# Designing a minibinder for a DUF1203 domain-containing protein

The target was a DUF1203 domain-containing protein from Pseudomonadota.

Target sequence: MTYRINGLAPDPFLKFYGLSDAALAESGVIRYEVETCPGFPDRIGMKDIAPGENALLLNYEHLPVSSPYRSCHAIFVQEGADRAYDRVGVVPEVMTRRAIALRGVDERGFIVDADIAQGNEIEPLIHRLFENSAVDYIHAHHAHNAKHGCFSGLIERV

Starting binder sequence: NHELELLERKISEKLEVLRELLESAEETLRELEAESGGDEDDPVIKAYRRAIRAIRRAIARARGQRYRVRQAREEAASSASSQ

The predicted pose of the binder on its target:
């Protein structure tokens, strides 16, 4: 059993690229010029956005399920990103450097198992959650970043 | 509709040029950083970082422009089909 971790496809965000701040604000999107790193995790490429680059802060439905767990939250994406992170059997550094909550989501969209891990404990937790046959995929979020987009990514069996 | 097709092609060509320029600038910056031991105050390194930011912003603008042209083409094709 192995796993795949994916960033968000850029497609839903292309419409925002290159717009004025006023046009962005009409959609509730805010552009930030990043001043510090880490601090602005890009959900497309799954890396911290470098100082001097532009980040877009926007509301995203990161758990688009029909169950009561349906969730939206503010996230950052790097303006201009065109390729989602996609790796098999590798946990990205943006996840390993932080405490991360992994939530097993079943086919009905219910969270049926969960735990918190950091560093080299993340991969064993992924395997443990996938031992539960009810778990369809894993929803990941940063355990201690309630202010700046908790959602981190989705993890699937391969 | 033909004019939108030509515009999309022109934007895609610009993106290809910008991506090549970005790759070259990033490679040069990596070499400069290795030589300097990571001196953040080096004026040549600073200039390359500014140039790379400008190129990335141009790429972001071009990607957004291409998306909007593609949407206009889809809308034009849809209107023609429904008539």
């Amino acid at each position: 059993m192995t796993y795949r971790i994916n960033g968000l496809a850029p497609d839903p965000f292309l419409k925002f690229y290159g717009l004025s701040d006023a046009a962005l604000a009409e959609s509730g999107v805010i552009r930030y010029e990043v001043e510090t790193c880490p601090g602005f995790p890009d959900r497309i490429g799954m890396k911290d956005i470098a100082p001097g680059e532009n980040a877009l802060l926007l509301n995203y439905e990161h758990l688009p399920v029909s169950s009561p767990y349906r969730s939206c939250h503010a996230i950052f994406v790097q303006e201009g990103a065109d390729r989602a992170y996609d790796r098999v059997g590798v946990v990205p550094e943006v996840m390993t450097r932080r405490a991360i909550a992994l939530r097993g989501v079943d086919e009905r969209g219910f969270i049926v198992d969960a735990d918190i891990a950091q560093g080299n404990e993340i991969e064993p937790l992924i395997h443990r959650l996938f031992e539960n046959s009810a778990v369809d995929y894993i929803h990941a979020h940063h355990a201690h970043n309630a202010k700046h987009g908790c959602f981190s990514g989705l993890i699937e069996r391969v | 509709n033909h004019e939108l097709e030509l515009l999309e092609r022109k934007i895609s060509e610009k993106l290809e040029v910008l991506r090549e320029l970005l790759e070259s600038a990033e490679e040069t910056l990596r070499e400069l950083e290795a030589e300097s031991g990571g001196d953040e105050d080096d004026p040549v390194i600073k200039a390359y970082r500014r140039a790379i930011r400008a190129i990335r912003r141009a790429i972001a603008r071009a990607r957004g422009q291409r998306y909007r042209v593609r949407q206009a083409r889809e809308e034009a094709a849809s209107s023609a089909s429904s008539q």

Every structure and effect on binding described here came from computation, not experiment.

## 1. K10R, R19Y and R57K

Given the replacements K10R, R19Y and R57K, binding to the target was predicted to rise. Binder positions 10 and 19, in the first helix, made no steady contact before or after. In the second helix, K57 kept arginine's hydrogen bond to the backbone of target G52 but lost its salt bridge to target E33.

Nearby, the binder's R61 settled against target G18 and its R68 against target L19. Binder R63 traded a salt bridge with target D82 for a hydrogen bond to the target's A81 backbone. No single replacement could be credited, and all three entered the working design.

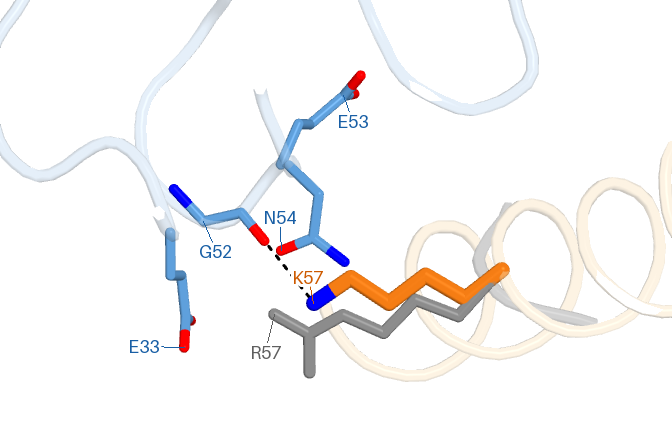
R57K beside target E33, G52, E53 and N54, with the old side chain in gray, the new one in orange and target residues in blue. In every panel, a dashed line is a polar contact in that particular model; the text goes by what most predictions agree on, which may be fewer bonds.

## 2. E8D

For the binder in complex with the target, E8D was computed to be an affinity-neutral change. Neither acid made steady contact from this first-helix position, so shortening the side chain probably mattered little. The working design kept E8.

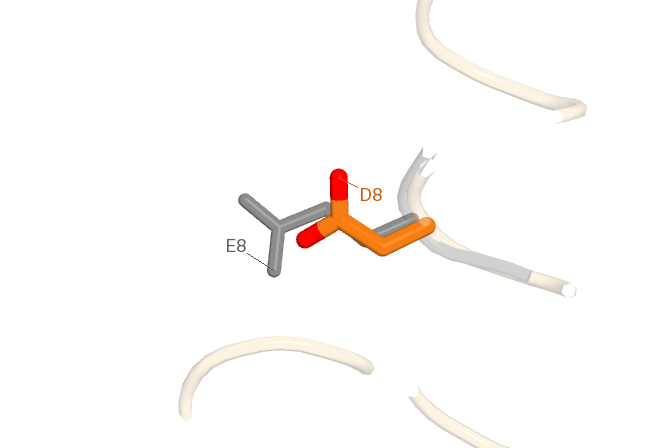
E8D, with no target residue near enough to draw.

## 3. R53I, R56K and A60E

With R53I, R56K and A60E, predicted affinity was far lower than the working design's. Along the second helix, R53 had rested on target G52, R56 had paired with target E53, and A60 had lain against target E79. The variant could not be placed reliably. Putting a glutamate beside the target's E79 plausibly caused repulsion, although this round did not isolate that effect. The variant was dropped.

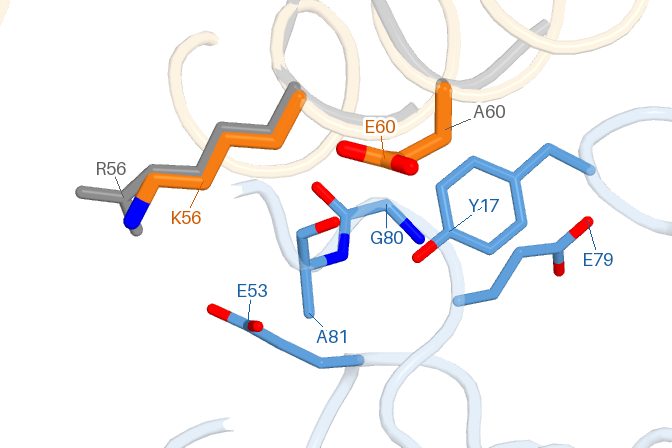
A60E and R56K, overlaid on the earlier design's pose, near target Y17, E53, E79 and G80.

## 4. R53T, K57R and R63K

The variant with R53T, K57R and R63K was predicted to bind more weakly than the working design. Binder T53 still touched target G52 and added a hydrogen bond to target E53, while R57 regained the salt bridge to target E33. Binder K63 formed a salt bridge with target D82 but gave up arginine's contacts with target Y17 and A81. The binder's Y19 also hydrogen-bonded to target D82.

The contacts did not clearly explain the decline, a reminder that new polar bonds need not improve a design. Nothing was kept.

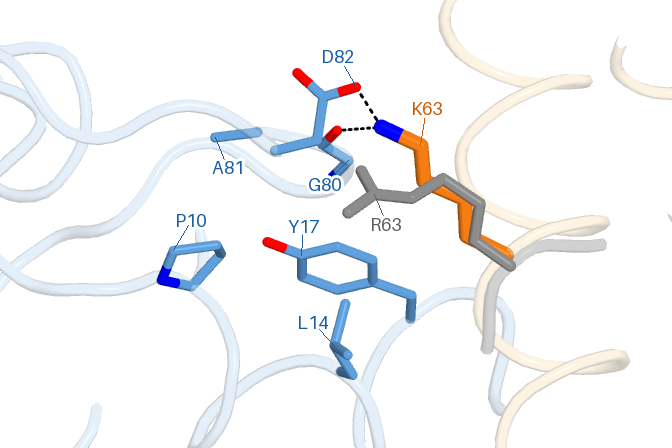
R63K among target Y17, G80, A81 and D82.

## 5. G64Y and Y67W

Given G64Y and Y67W, modelled binding dropped sharply. In the second helix, G64 had only grazed target L14 and Y17, while Y67 lay against target L14 and K15. No dependable complex emerged with the larger residues. Glycine lets a helix approach a surface closely, so a ring at 64 may have crowded the target, though tryptophan could also have been responsible. Both were discarded.

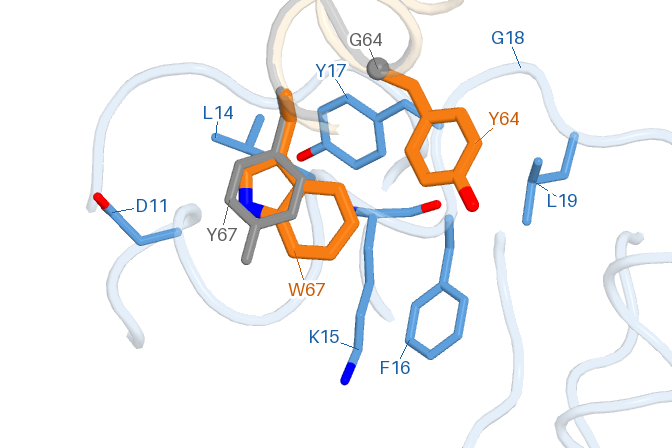
Y67W and G64Y, superimposed on the earlier design's pose, near target L14, K15 and Y17.

## 6. K57D

K57D was predicted to be a strongly affinity-reducing change, and it left the binder without a credible placement. Lysine had donated a hydrogen bond to the backbone of target G52. Aspartate cannot ordinarily do that, and it would bring negative charge near target E33 and E53. This lone replacement suggested that the site suited a long, positive donor, and K57 stayed.

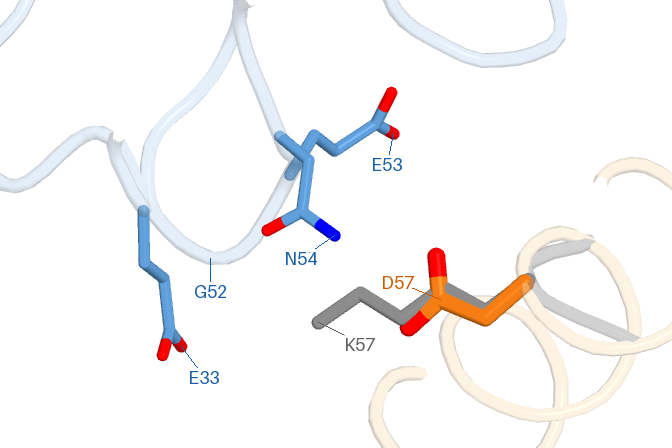
K57D, laid onto the earlier design's pose, near target E33, G52 and E53.

## 7. G64V and R68L

With G64V and R68L, computed affinity was far below the working design's. Binder R68 had hydrogen-bonded to the backbones of target K15 and Y17 while leaning on target L19. Leucine's side chain offers no such donors, and valine added bulk where G64 had skimmed target L14 and Y17. Either might explain why the complex could no longer be modelled with confidence. Neither was retained.

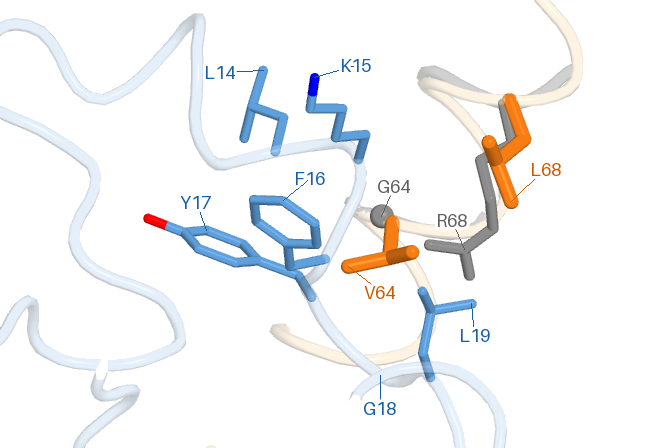
R68L and G64V, overlaid on the earlier design's pose, near target L14, K15, Y17 and L19.

## 8. R61H and R63K

The R61H and R63K variant was expected to bind about as well as the working design. Binder H61 lay on target G18, as arginine had. K63 kept the hydrogen bond to the target's G80 backbone and formed a salt bridge with target D82, but lost contact with target Y17 and A81. Binder Y19 again reached target D82. Neither arginine appeared indispensable, but the working design was left unchanged.

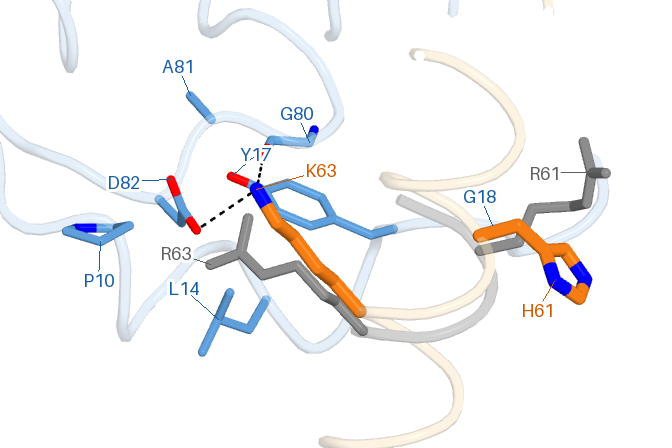
R63K and R61H near target Y17, G18, G80 and D82.

## 9. A60V and Y67F

Given A60V and Y67F, predicted binding fell. Binder F67 preserved tyrosine's packing on target L14 and K15, and V60 extended alanine's contact with target E79 to Y17 and G80. However, binder R56 lost its salt bridge to target E53, and R63 lost its hold on target A81 and D82. Valine may have nudged the helix away, although the missing tyrosine hydroxyl could not be ruled out. The pair was set aside.

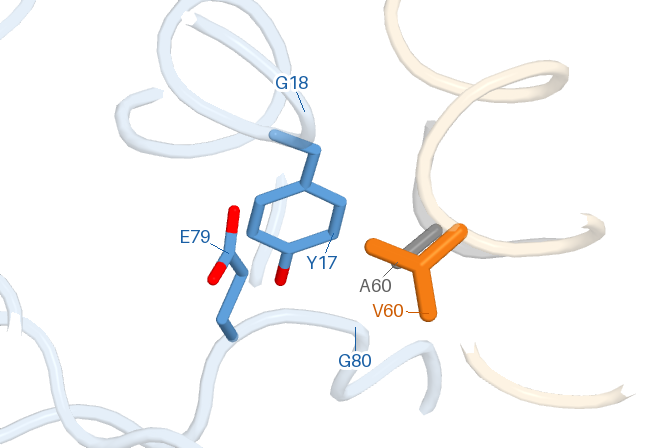
A60V beside target Y17, G18, E79 and G80.

## 10. R68Y

In the modelled complex, R68Y was a change that greatly reduced affinity. The binder shifted, and tyrosine made no steady contact where arginine had engaged target K15, Y17 and L19. Arginine's flexible reach and hydrogen-bond donors probably suited this stretch of backbone in a way that a rigid ring did not. Here the loss traced to position 68 alone, and R68 remained.

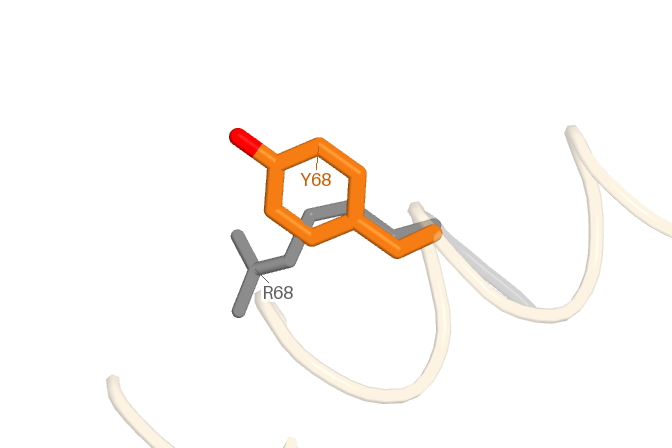
R68Y, with the old binder laid onto the new pose and no target residue close enough to draw.

## 11. R53M, R56A and R63K

For R53M, R56A and R63K together, predicted affinity was much lower than the working design's. The binder sat differently, with none of the new residues steadily touching the target. Lysine at 63 had been tolerated in round 8, so suspicion fell on the other replacements, especially R56A, which removed the charge that paired with target E53. The variant was not carried forward.

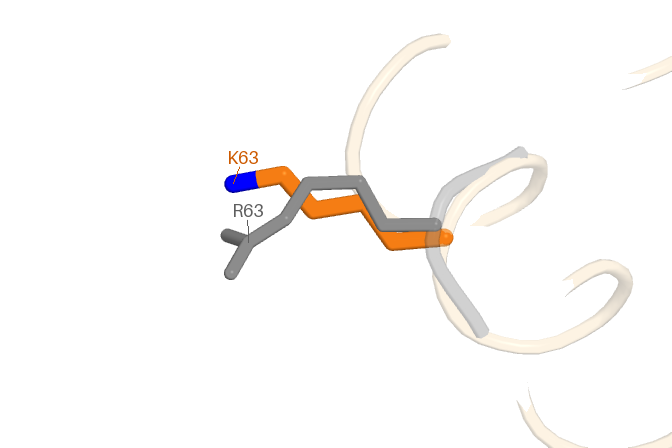
R63K, with the old binder superimposed on the new pose and no target residue within drawing range.

## 12. R53V and R61Y

The R53V and R61Y variant was predicted to bind more tightly than the working design. Binder V53 packed against both G52 and E53 of the target, whereas arginine had packed only on G52. Y61 took over the contact with target G18, and binder Y19 gained a hydrogen bond to target D82.

A compact valine and a flat ring may each have fitted well against these glycine-containing surfaces, but their contributions were not separated. Both joined the working design.

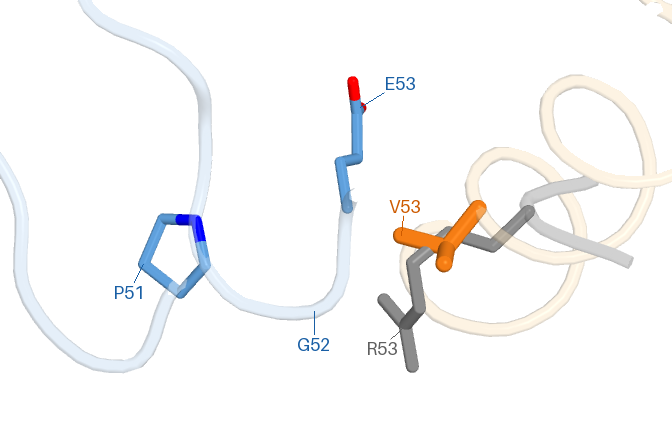
R53V against target P51, G52 and E53.

## 13. V53F

Given V53F, computed binding dropped steeply, and no trustworthy binding arrangement was found. Valine had nestled against target G52 and E53. Because the long but flexible arginine had also been accommodated here, the likely problem was the rigid bulk of the ring. V53 was retained.

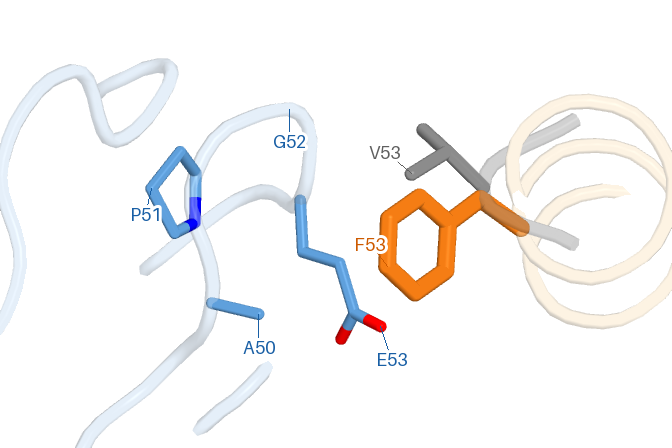
V53F near target A50, P51, G52 and E53.

## 14. Y19Q and R68L

Together, Y19Q and R68L were predicted to reduce affinity severely. Binder Y19 had packed against and hydrogen-bonded to target D82, and R68 had gripped the backbones of target K15 and Y17. The variant had no reliable placement. Every loss of R68 had fared badly, so this round said little about glutamine at 19. Both replacements were dropped.

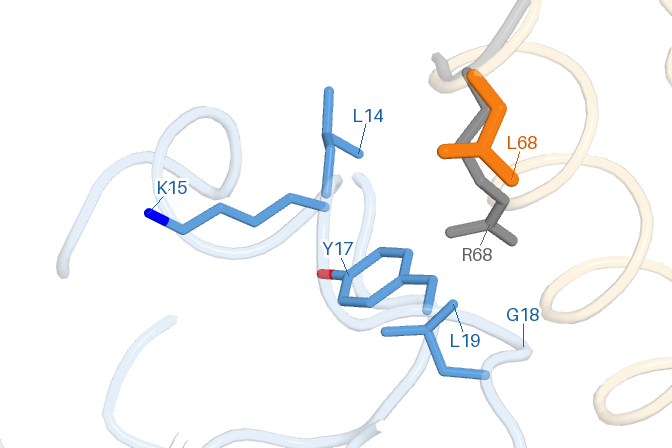
R68L, overlaid on the earlier design's pose, near target K15, Y17 and L19.

## 15. R63L

With R63L, predicted affinity was higher than the working design's. Arginine had touched target Y17 and D82 and hydrogen-bonded to the backbones of target G80 and A81. Leucine simply packed on target Y17 and G80. Nonpolar contact with the tyrosine may have been worth more than those bonds, since partly burying a charged group costs it favorable contact with water. L63 entered the working design.

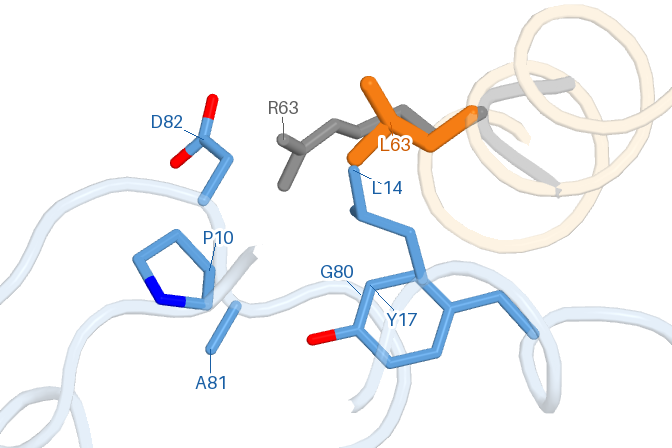
R63L among target L14, Y17, G80, A81 and D82.

## 16. D41N, I52V and A54K

The variant with D41N, I52V and A54K was expected to bind about the same as the working design. Binder position 41, in a loop, and position 54, in the second helix, made no steady contact with either side chain. V52 just brushed target E53, where isoleucine had made no lasting contact. These peripheral replacements were not adopted.

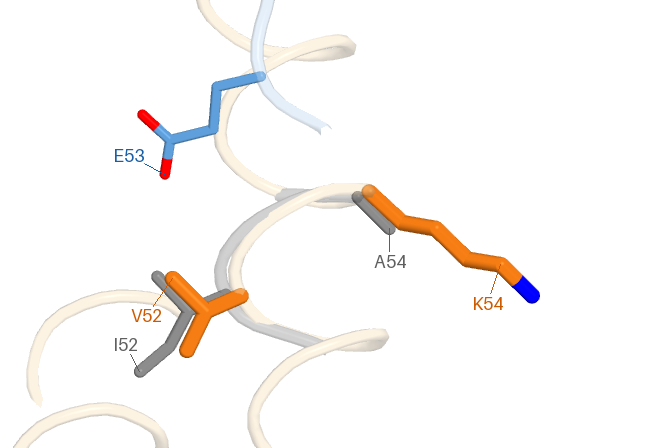
I52V and A54K, with target E53.

## What the predictions favored

The best design came from round 15 and was predicted to bind far better than the start, with a confidently modelled interface. It carried K10R, R19Y, R53V, R57K, R61Y and R63L.

Final binder sequence: NHELELLERRISEKLEVLYELLESAEETLRELEAESGGDEDDPVIKAYRRAIVAIRKAIAYALGQRYRVRQAREEAASSASSQ

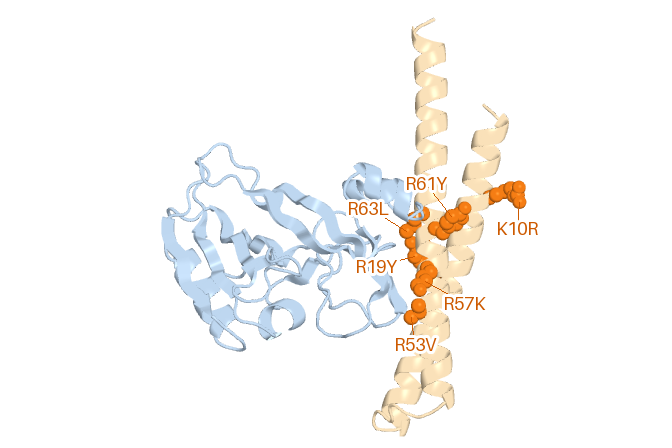
The final complex, with the target in pale blue, the binder in pale orange and side chains that differ from the start as orange spheres.

The binder's second helix carried most of the interface. The predictions favored arginine at 68 for the backbones of target K15 and Y17, and positive side chains at 56 and 57 for the target's acidic patch. In the final model, binder R56 paired with target E53 despite lying near the like-charged target K47, and binder K57 reached both target E33 and the G52 backbone.

For packing, they favored leucine at 63 against target Y17 and G80 and, less certainly, valine at 53 against target G52 and E53. Binder Y67 covered target L14 and K15, and the first helix contributed Y19 at target D82. Small residues at 60 and 64 looked safest, although both positions were only changed alongside others.

The clearest things to avoid were an acid at 57, a bulky ring at 53 and the loss of arginine at 68.